# Designing a minibinder against transcription elongation factor GreAB

The target is the bacterial transcription elongation factor GreAB, or possibly one domain of it. Its site combines helices bearing aromatic, aliphatic and charged side chains with strands and glycine-rich loops.

Target sequence: MNKHTLLKAILAALQAELQTYVRAAKSARAEATDEQSRAENKYDTRGLEASYLAAGQARQVVELEAAIAAFEALPVRKFGPGEVIGLGALVELEQGGERMFYFIGPSAGGTEAKCGKQDVLVITPQSPLGGQLQGRKQGDWLNLTLGGKQRRAHVVAVG

The binder is a helical miniprotein of 83 residues.

Starting sequence: QPGDERLSEEELRIALMRLRKFLRLPGFPDEEERRKLEDLFARVENRELSREEAVRRLRAAQALERYYLNGEDPGAREAFRRQ

Co-folded model of the target and the binder:
């Protein structure tokens, strides 16, 4: 998997998510403005509720804009078999015969990108899984402790 | 119709899509958290919750996801389990 292509796919996924929240925030703001225009009656609070929802969606927009900037600034780096997992690593992890691809990103954990035929999930170094991967290498075995349960996992590849 | 106090259709789709992908991940959430998320999805989809309650519960679920995927808010699991 080419890391330049992967990073472009991640950025595209973030931009698509951003557009979705921008549309939602604009719709909520339009409702709030309309409610405030109609709220010449001082007892009508519906416009305030819509304004509060719009503000929450605006926070999501700001957070996604920051995430896009962080990924645009992230140096493309390749990890060899002897290198420890850290920020920017692409990790192939096997659990119970199933393989998952994780990208260790600066933010925006939960973002999923398709690169070729593979799904890649962004997680951060600070996440429970990311923290357990820090310092591990290709070939390592992990006892993942998530949700109070341990599961065996194998670091199949790091790139 | 915009006058509905429930989540907008777009907001609902976004939240459900992300949380369903979160449910497919190996090792998280745990079984209790998974059952609570599935119940929440059903109630939101069936429009069984007020807008205020749906927002509160969905924000708690999103915080749980952020804990597992971003390492944010270490109290998110306990808060979600109390829902």
């Amino acid at each position: 998997m080419n890391k330049h292509t992967l990073l472009k796919a991640i950025l595209a996924a973030l931009q698509a998510e951003l557009q979705t929240y921008v549309r939602a925030a604009k719709s909520a703001r339009a409702e709030a403005t309309d409610e405030q225009s109609r709220a010449e009656n001082k007892y009508d609070t519906r416009g305030l509720e819509a304004s509060y929802l719009a503000a929450g969606q605006a926070r999501q927009v700001v957070e996604l804009e920051a995430a896009i900037a962080a990924f645009e600034a992230l140096p493309v780096r390749k990890f060899g078999p002897g290198e420890v997992i850290g920020l920017g690593a692409l990790v192939e992890l096997e659990q119970g015969g199933e393989r998952m691809f994780y990208f260790i990103g600066p933010s925006a954990g939960g973002t999923e990108a398709k690169c070729g035929k593979q799904d890649v999930l962004v997680i951060t170094p600070q996440s429970p899984l990311g923290g357990q991967l820090q310092g591990r290498k290709q070939g390592d075995w992990l006892n993942l402790t998530l949700g109070g349960k341990q599961r065996r996992a194998h670091v199949v590849a790091v790139g | 119709q915009p006058g509905d106090e429930r989540l907008s259709e777009e907001e609902l789709r976004i939240a459900l899509m992300r949380l369903r992908k979160f449910l497919r991940l190996p090792g998280f959430p745990d079984e209790e958290e998974r059952r609570k998320l599935e119940d929440l999805f059903a109630r939101v989809e069936n429009r069984e919750l007020s807008r205020e309650e749906a927002v509160r519960r969905l924000r708690a679920a999103q915080a749980l996801e952020r804990y597992y995927l971003n390492g944010e808010d270490p109290g998110a699991r306990e808060a979600f389990r109390r829902q």

Every structure and outcome here is computed by a model that judges predicted interfaces; none is measured. Each trial makes substitutions in the best binder so far, the parent, and is compared with it.

## Trial 1: Pro26→Ile

Problem: What happens when isoleucine replaces this proline in the binder's first helix?

Solution: The substitution is predicted to destabilize the complex greatly. Pro26 rests against target Met100, whereas the variant cannot be placed on the target reliably. Proline's backbone restraint may matter, but no new contacts are available to test that idea. Pro26 stays.

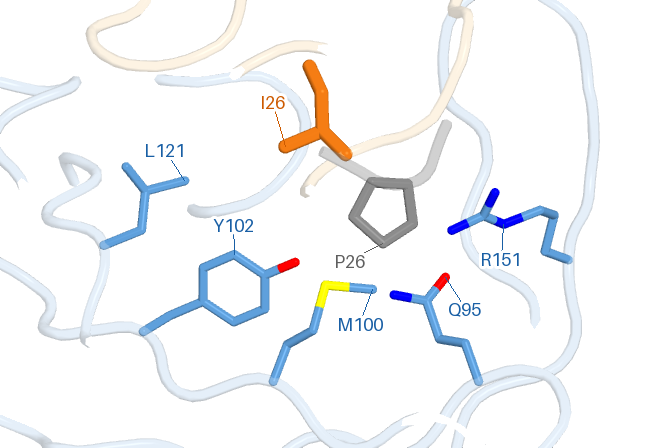
Pro26→Ile near target Met100, Tyr102 and Leu121, with the old side chain gray, the new one orange and target residues blue. The close-ups each come from a single predicted structure, whose polar contacts are dashed; a bond that most other predictions lack is treated as absent in the text.

## Trial 2: Arg59→Glu

Problem: Does reversing a charge in helix 3 matter?

Solution: The reversal is predicted to stabilize the complex. Neither side chain touches the target consistently, and binder Phe28 loses its packing against target Leu146, so the contacts do not explain the gain. Glu59 is carried forward.

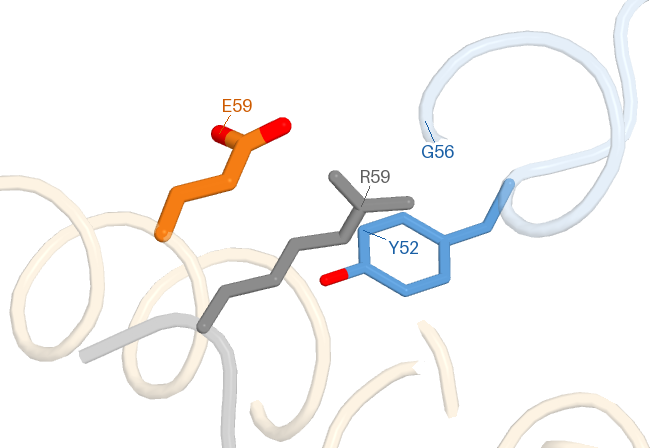
Arg59→Glu, shown with target Tyr52 and Gly56.

## Trial 3: Glu52→Ala/Glu59→Arg/Leu69→Ile

Problem: How does helix 3 respond to losing a glutamate, regaining its arginine and exchanging leucine for its isomer?

Solution: Together these are predicted to destabilize the complex severely. Leu69 lies against target Gly109 and Gly110 and shares a backbone hydrogen bond with target Thr124. In a shifted pose, Ile69 does neither, and binder Gly27 and Asn70 also lose backbone hydrogen bonds. Arg59 now reaches target Tyr52, while position 52 of the binder remains unengaged. Isoleucine's branch near the backbone may fit poorly, but its effect is not isolated. The parent stands.

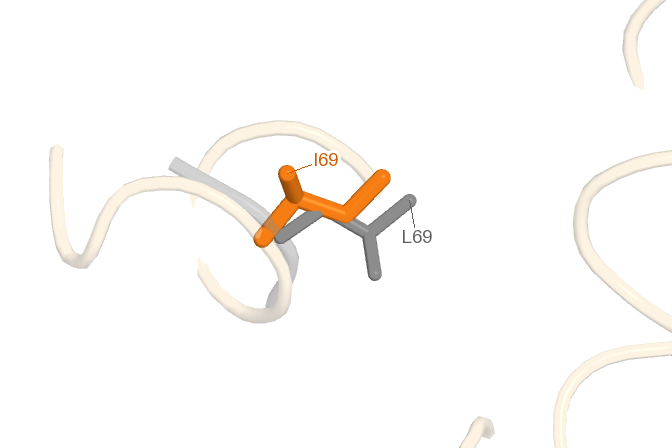
Leu69→Ile, with the old binder laid onto the new pose and no target residue near enough to draw.

## Trial 4: Glu10→Leu/Glu11→Trp/Gln62→Trp

Problem: What comes of adding hydrophobic bulk to helices 1 and 3?

Solution: Predicted stability is about unchanged. Trp62 gains packing against target Tyr21 and Gln60, but Trp11 gives up Glu11's contact with target Leu53, and Leu10 only grazes the surface, as Glu10 does. Gains and losses may cancel, and none of the three is kept.

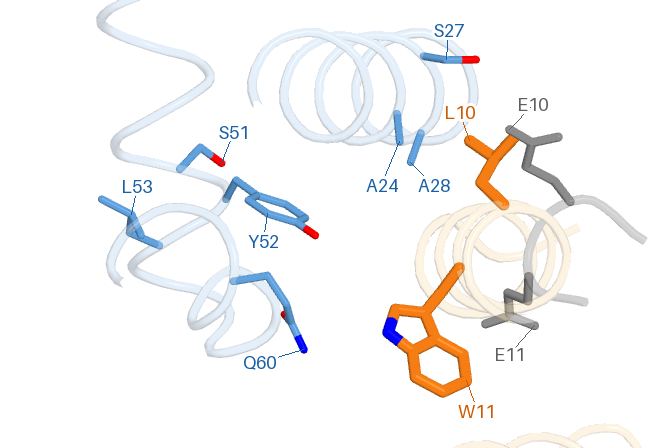
Glu10→Leu/Glu11→Trp near target Ala24, Ala28, Leu53 and Gln60.

## Trial 5: Glu10→Val

Problem: And if position 10 alone changes, this time to valine?

Solution: Valine is predicted to destabilize the complex. Glu10 brushes target Ala24; Val10 instead meets target Ser27, and the binder shifts. Valine favors helices less than glutamate or leucine does, which might unsettle helix 1. Glu10 remains.

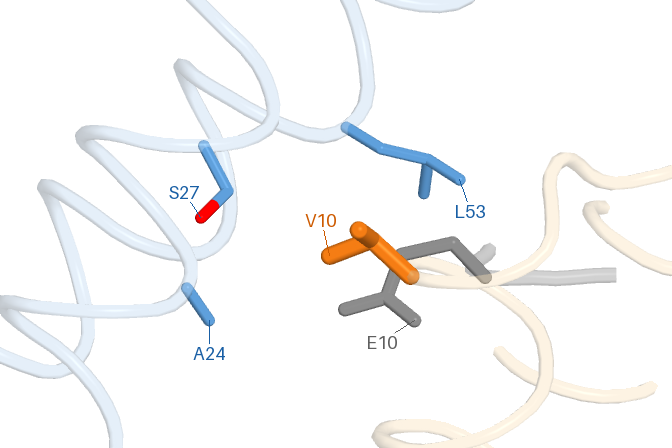
Glu10→Val beside target Ala24, Ser27 and Leu53.

## Trial 6: Pro26→Lys/Glu65→Phe/Leu69→Phe

Problem: What do a lysine in helix 1 and two phenylalanines in helix 3 do together?

Solution: They are predicted to stabilize the complex. Phe65 reaches target Gly110, where Glu65 has no lasting contact. Phe69 keeps leucine's contacts with target Gly109, Gly110 and Thr124 and adds Leu121. Lys26 lets go of target Met100, so that contact appears dispensable.

Glycines leave their backbone exposed, plausibly giving flat rings a surface to lie on, though no single substitution can take the credit. All three enter the parent.

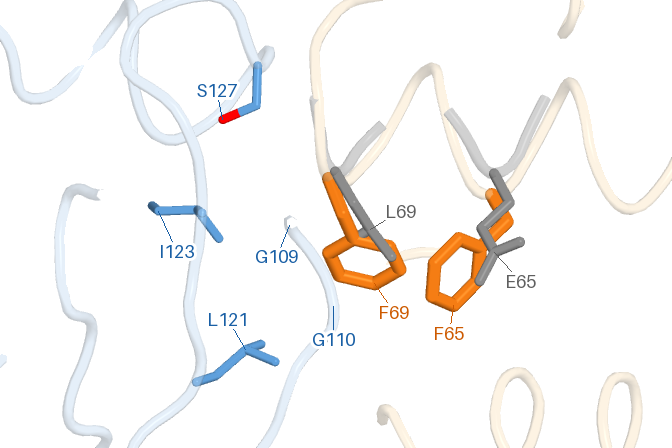
Leu69→Phe/Glu65→Phe with target Gly109, Gly110, Leu121 and Ile123.

## Trial 7: Asp4→Glu/Leu25→Arg/Phe69→Asn

Problem: Suppose a loop acid lengthens while two hydrophobic helix residues turn polar. What follows?

Solution: The combination is predicted to destabilize the complex sharply. Asn69 retains the glycine contacts and backbone hydrogen bond but loses target Leu121. Arg25 preserves leucine's contacts and adds a salt bridge to target Glu112 and a hydrogen bond to target Gly110. Position 4 stays unengaged. The new bonds may not repay the cost of stripping water from polar groups, but the causes cannot be separated. The parent is retained.

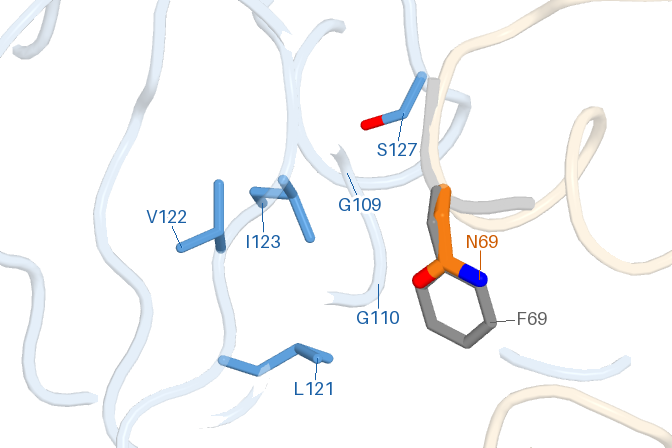
Phe69→Asn among target Gly109, Gly110, Leu121 and Ile123.

## Trial 8: Glu11→Gln

Problem: What does the negative charge at position 11 in helix 1 contribute?

Solution: Removing it is predicted to leave stability much the same. Gln11 still leans on target Leu53, although the hydrogen bond to that residue's backbone and the contact with target Tyr52 disappear. A similarly sized neutral side chain seems adequate. The parent keeps Glu11.

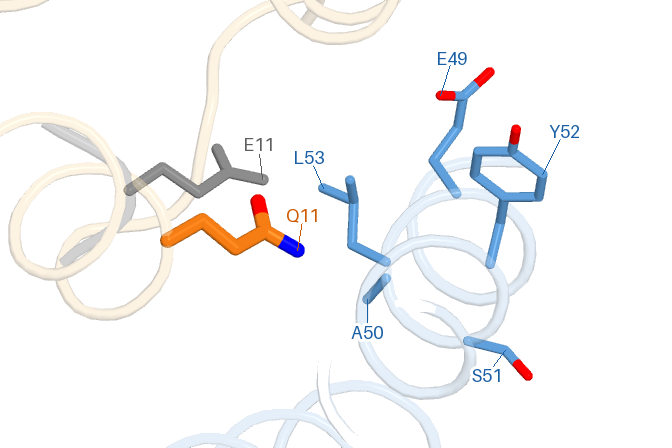
Glu11→Gln near target Tyr52 and Leu53.

## Trial 9: Pro29→Tyr

Problem: How does tyrosine fare in place of a loop proline?

Solution: It is predicted to stabilize the complex. Pro29 has no regular partner, and Tyr29 only skims target Gly147. Elsewhere, binder Met17 gains target Tyr21 and binder Leu25 gains target Gly110, while binder Arg18 loses a hydrogen bond and Asp30 a packing contact. The benefit may be indirect, with a freer loop letting helix 1 settle differently. Tyr29 joins the parent.

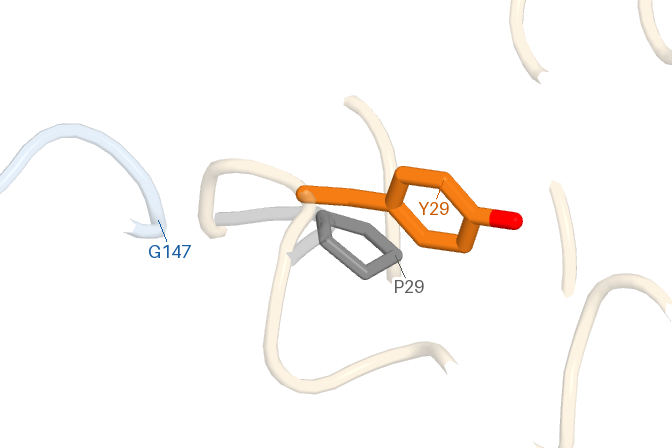
Pro29→Tyr beside target Gly147.

## Trial 10: Glu10→Phe/Tyr67→Asp/Asn70→Tyr

Problem: What if helices 1 and 3 gain rings at positions 10 and 70 and lose one at 67?

Solution: This set is predicted to destabilize the complex strongly. Asp67 hardly reaches target Pro128, against which Tyr67 packs. Tyr70 touches target Ala108 and Gly109 but lacks Asn70's hydrogen bond to the Gly109 backbone. Either loss could outweigh Phe10's new packing against target Ala28 and Ala50. All three are discarded.

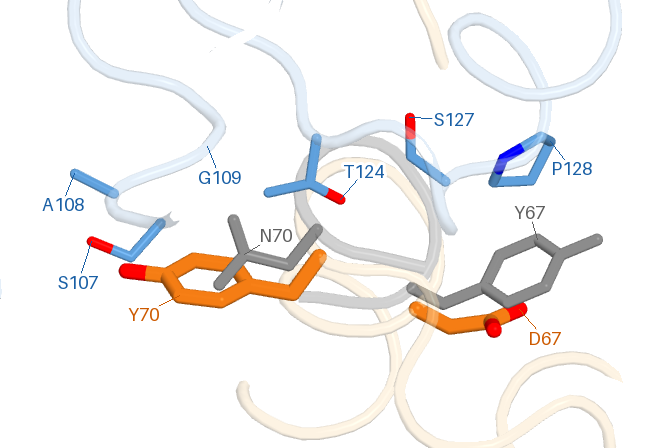
Asn70→Tyr/Tyr67→Asp with target Ala108, Gly109, Thr124 and Pro128.

## Trial 11: Phe69→Glu

Problem: What is the effect of an acid at position 69, with nothing else altered?

Solution: Glutamate is predicted to destabilize the complex. It holds on to target Gly109 and Thr124 but loses Gly110 and Leu121. The pose shifts, and binder Arg24 trades its salt bridge with target Glu112 for one with Glu17. This lone substitution suggests that the patch prefers a nonpolar side chain to a charge. Phe69 stays.

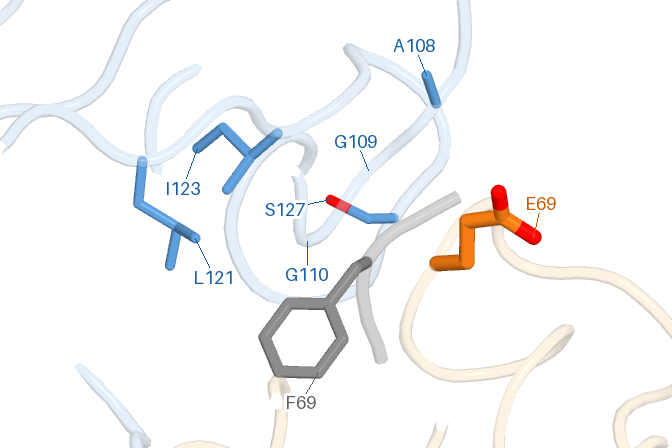
Phe69→Glu near target Gly109, Gly110 and Leu121.

## Trial 12: Tyr67→Phe

Problem: Does the hydroxyl of this helix 3 tyrosine make a difference?

Solution: Without it, the complex is predicted to be about as stable. Both rings sit against target Pro128, a common pairing of aromatic and proline rings, so the ring probably supplies what matters. Tyr67 is kept.

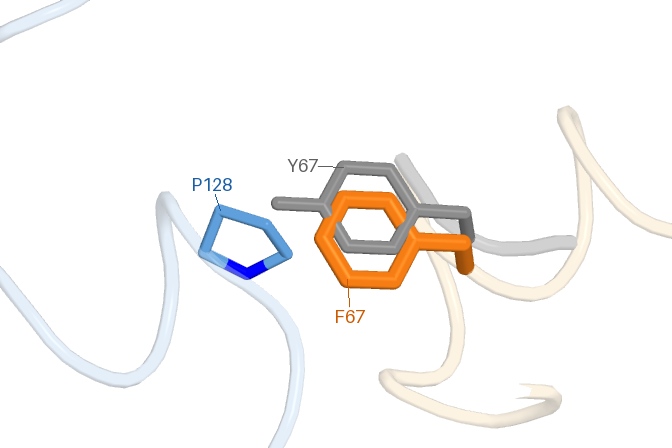
Tyr67→Phe beside target Pro128.

## Trial 13: Glu5→Asn

Problem: What happens when this loop acid becomes a shorter, neutral amide?

Solution: No clear change in stability is predicted. Glu5 hydrogen-bonds to target Thr45 but lies near the like charge of target Glu49; Asn5 does neither. Binder Arg51 and Val55 also lose contacts. Relief from repulsion may offset those losses, and the parent is unchanged.

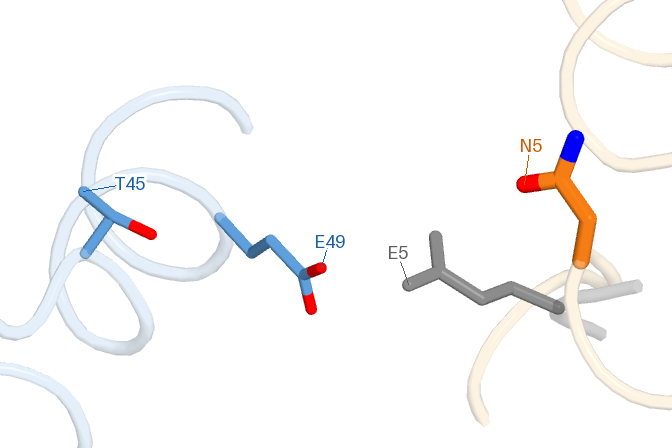
Glu5→Asn with target Thr45 and Glu49.

## Trial 14: Arg24→Phe

Problem: How does a ring compare with a positive charge at position 24 in helix 1?

Solution: The two are predicted to give similar stability. Arg24 forms a salt bridge with target Glu112, whereas Phe24 finds no lasting partner. The bridge may be worth little, as is common when water competes for the charges. Arg24 remains.

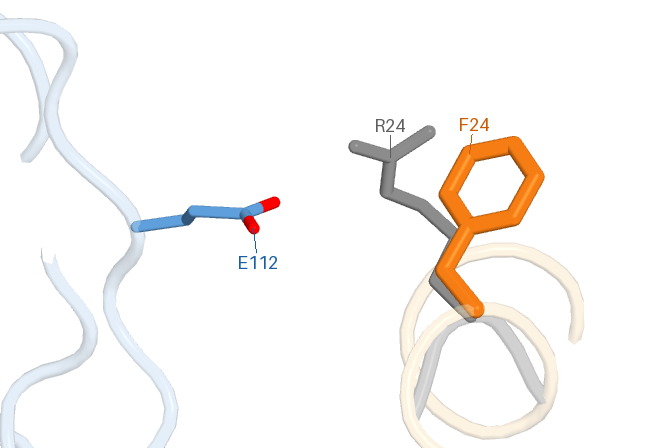
Arg24→Phe near target Glu112.

## Trial 15: Ile14→Asn

Problem: What results from making this helix 1 isoleucine polar?

Solution: Predicted stability hardly moves. Ile14 nestles against target Ala24, while Asn14 makes only glancing contact with target Ala24 and Gln57. This small hydrophobic contact apparently contributes little. The substitution is not adopted.

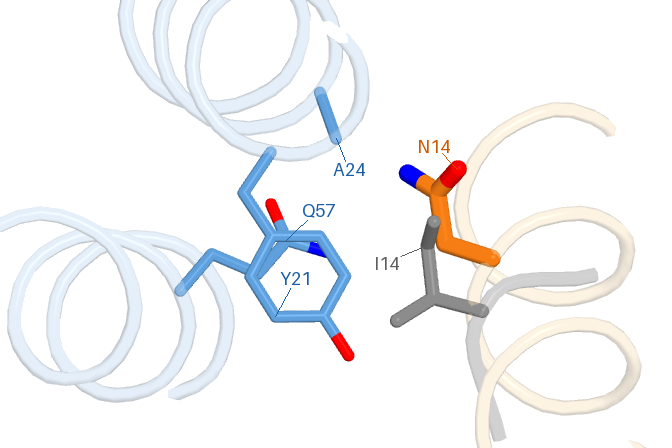
Ile14→Asn among target Tyr21, Ala24 and Gln57.

## Trial 16: Leu25→Met

Problem: What does an unbranched, more flexible side chain do at position 25 in helix 1?

Solution: Methionine is predicted to be roughly neutral. It keeps leucine's packing against target Glu112 and Leu121, though not Gly110. Similar size and hydrophobicity probably let either serve. Leu25 stays.

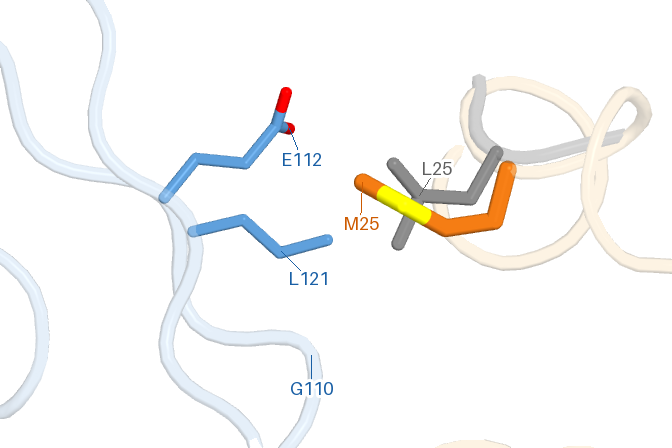
Leu25→Met with target Gly110, Glu112 and Leu121.

## The resulting design

The best design is the one from trial 9, carrying Pro26→Lys/Pro29→Tyr/Arg59→Glu/Glu65→Phe/Leu69→Phe. Together these are predicted to stabilize the complex greatly relative to the start, and the interface is modelled with confidence.

Final sequence: QPGDERLSEEELRIALMRLRKFLRLKGFYDEEERRKLEDLFARVENRELSREEAVRRLEAAQALFRYYFNGEDPGAREAFRRQ

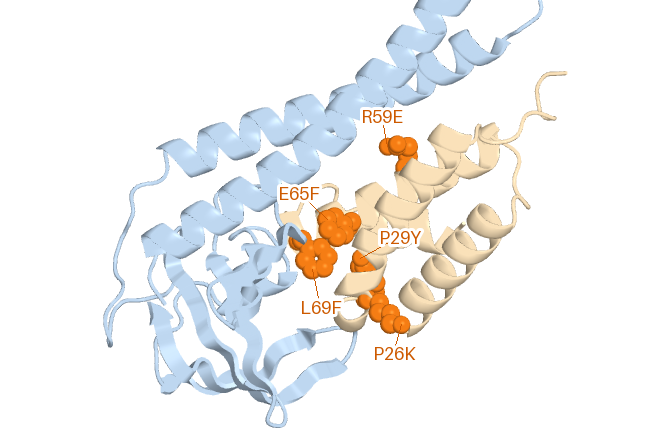
The whole final complex, with the target pale blue, the binder pale orange and side chains that differ from the start as orange spheres.

## What does this target want from a binder?

The predictions favor nonpolar cover over target Gly109, Gly110 and Leu121. The binder supplies it with Phe69, Phe65 and leucine or methionine at 25, and the evidence is most direct for 69. Nearby, they favor an aromatic ring at 67 against target Pro128, and Asn70 hydrogen-bonded to target Gly109 and Thr124, although these two features are only ever removed together.

Binder Met17, Arg18 and Lys21 engage the target helix bearing Glu17 and Tyr21, binder Phe28 meets target Tyr102, Leu121 and Leu146, and binder Arg51 and Val55 meet target Glu49 and Tyr52. None of these positions is tested. Tyr29 and Glu59 are each favored despite little or no direct contact, while positions 5, 11, 14 and 24 tolerate the substitutions tried.

The predictions argue against isoleucine at 26, valine at 10 and glutamate at 69, and, less certainly, against isoleucine or asparagine at 69. Above all, they favor keeping the packing and hydrogen bonds around target Gly109 and Thr124 over trading them for new contacts elsewhere.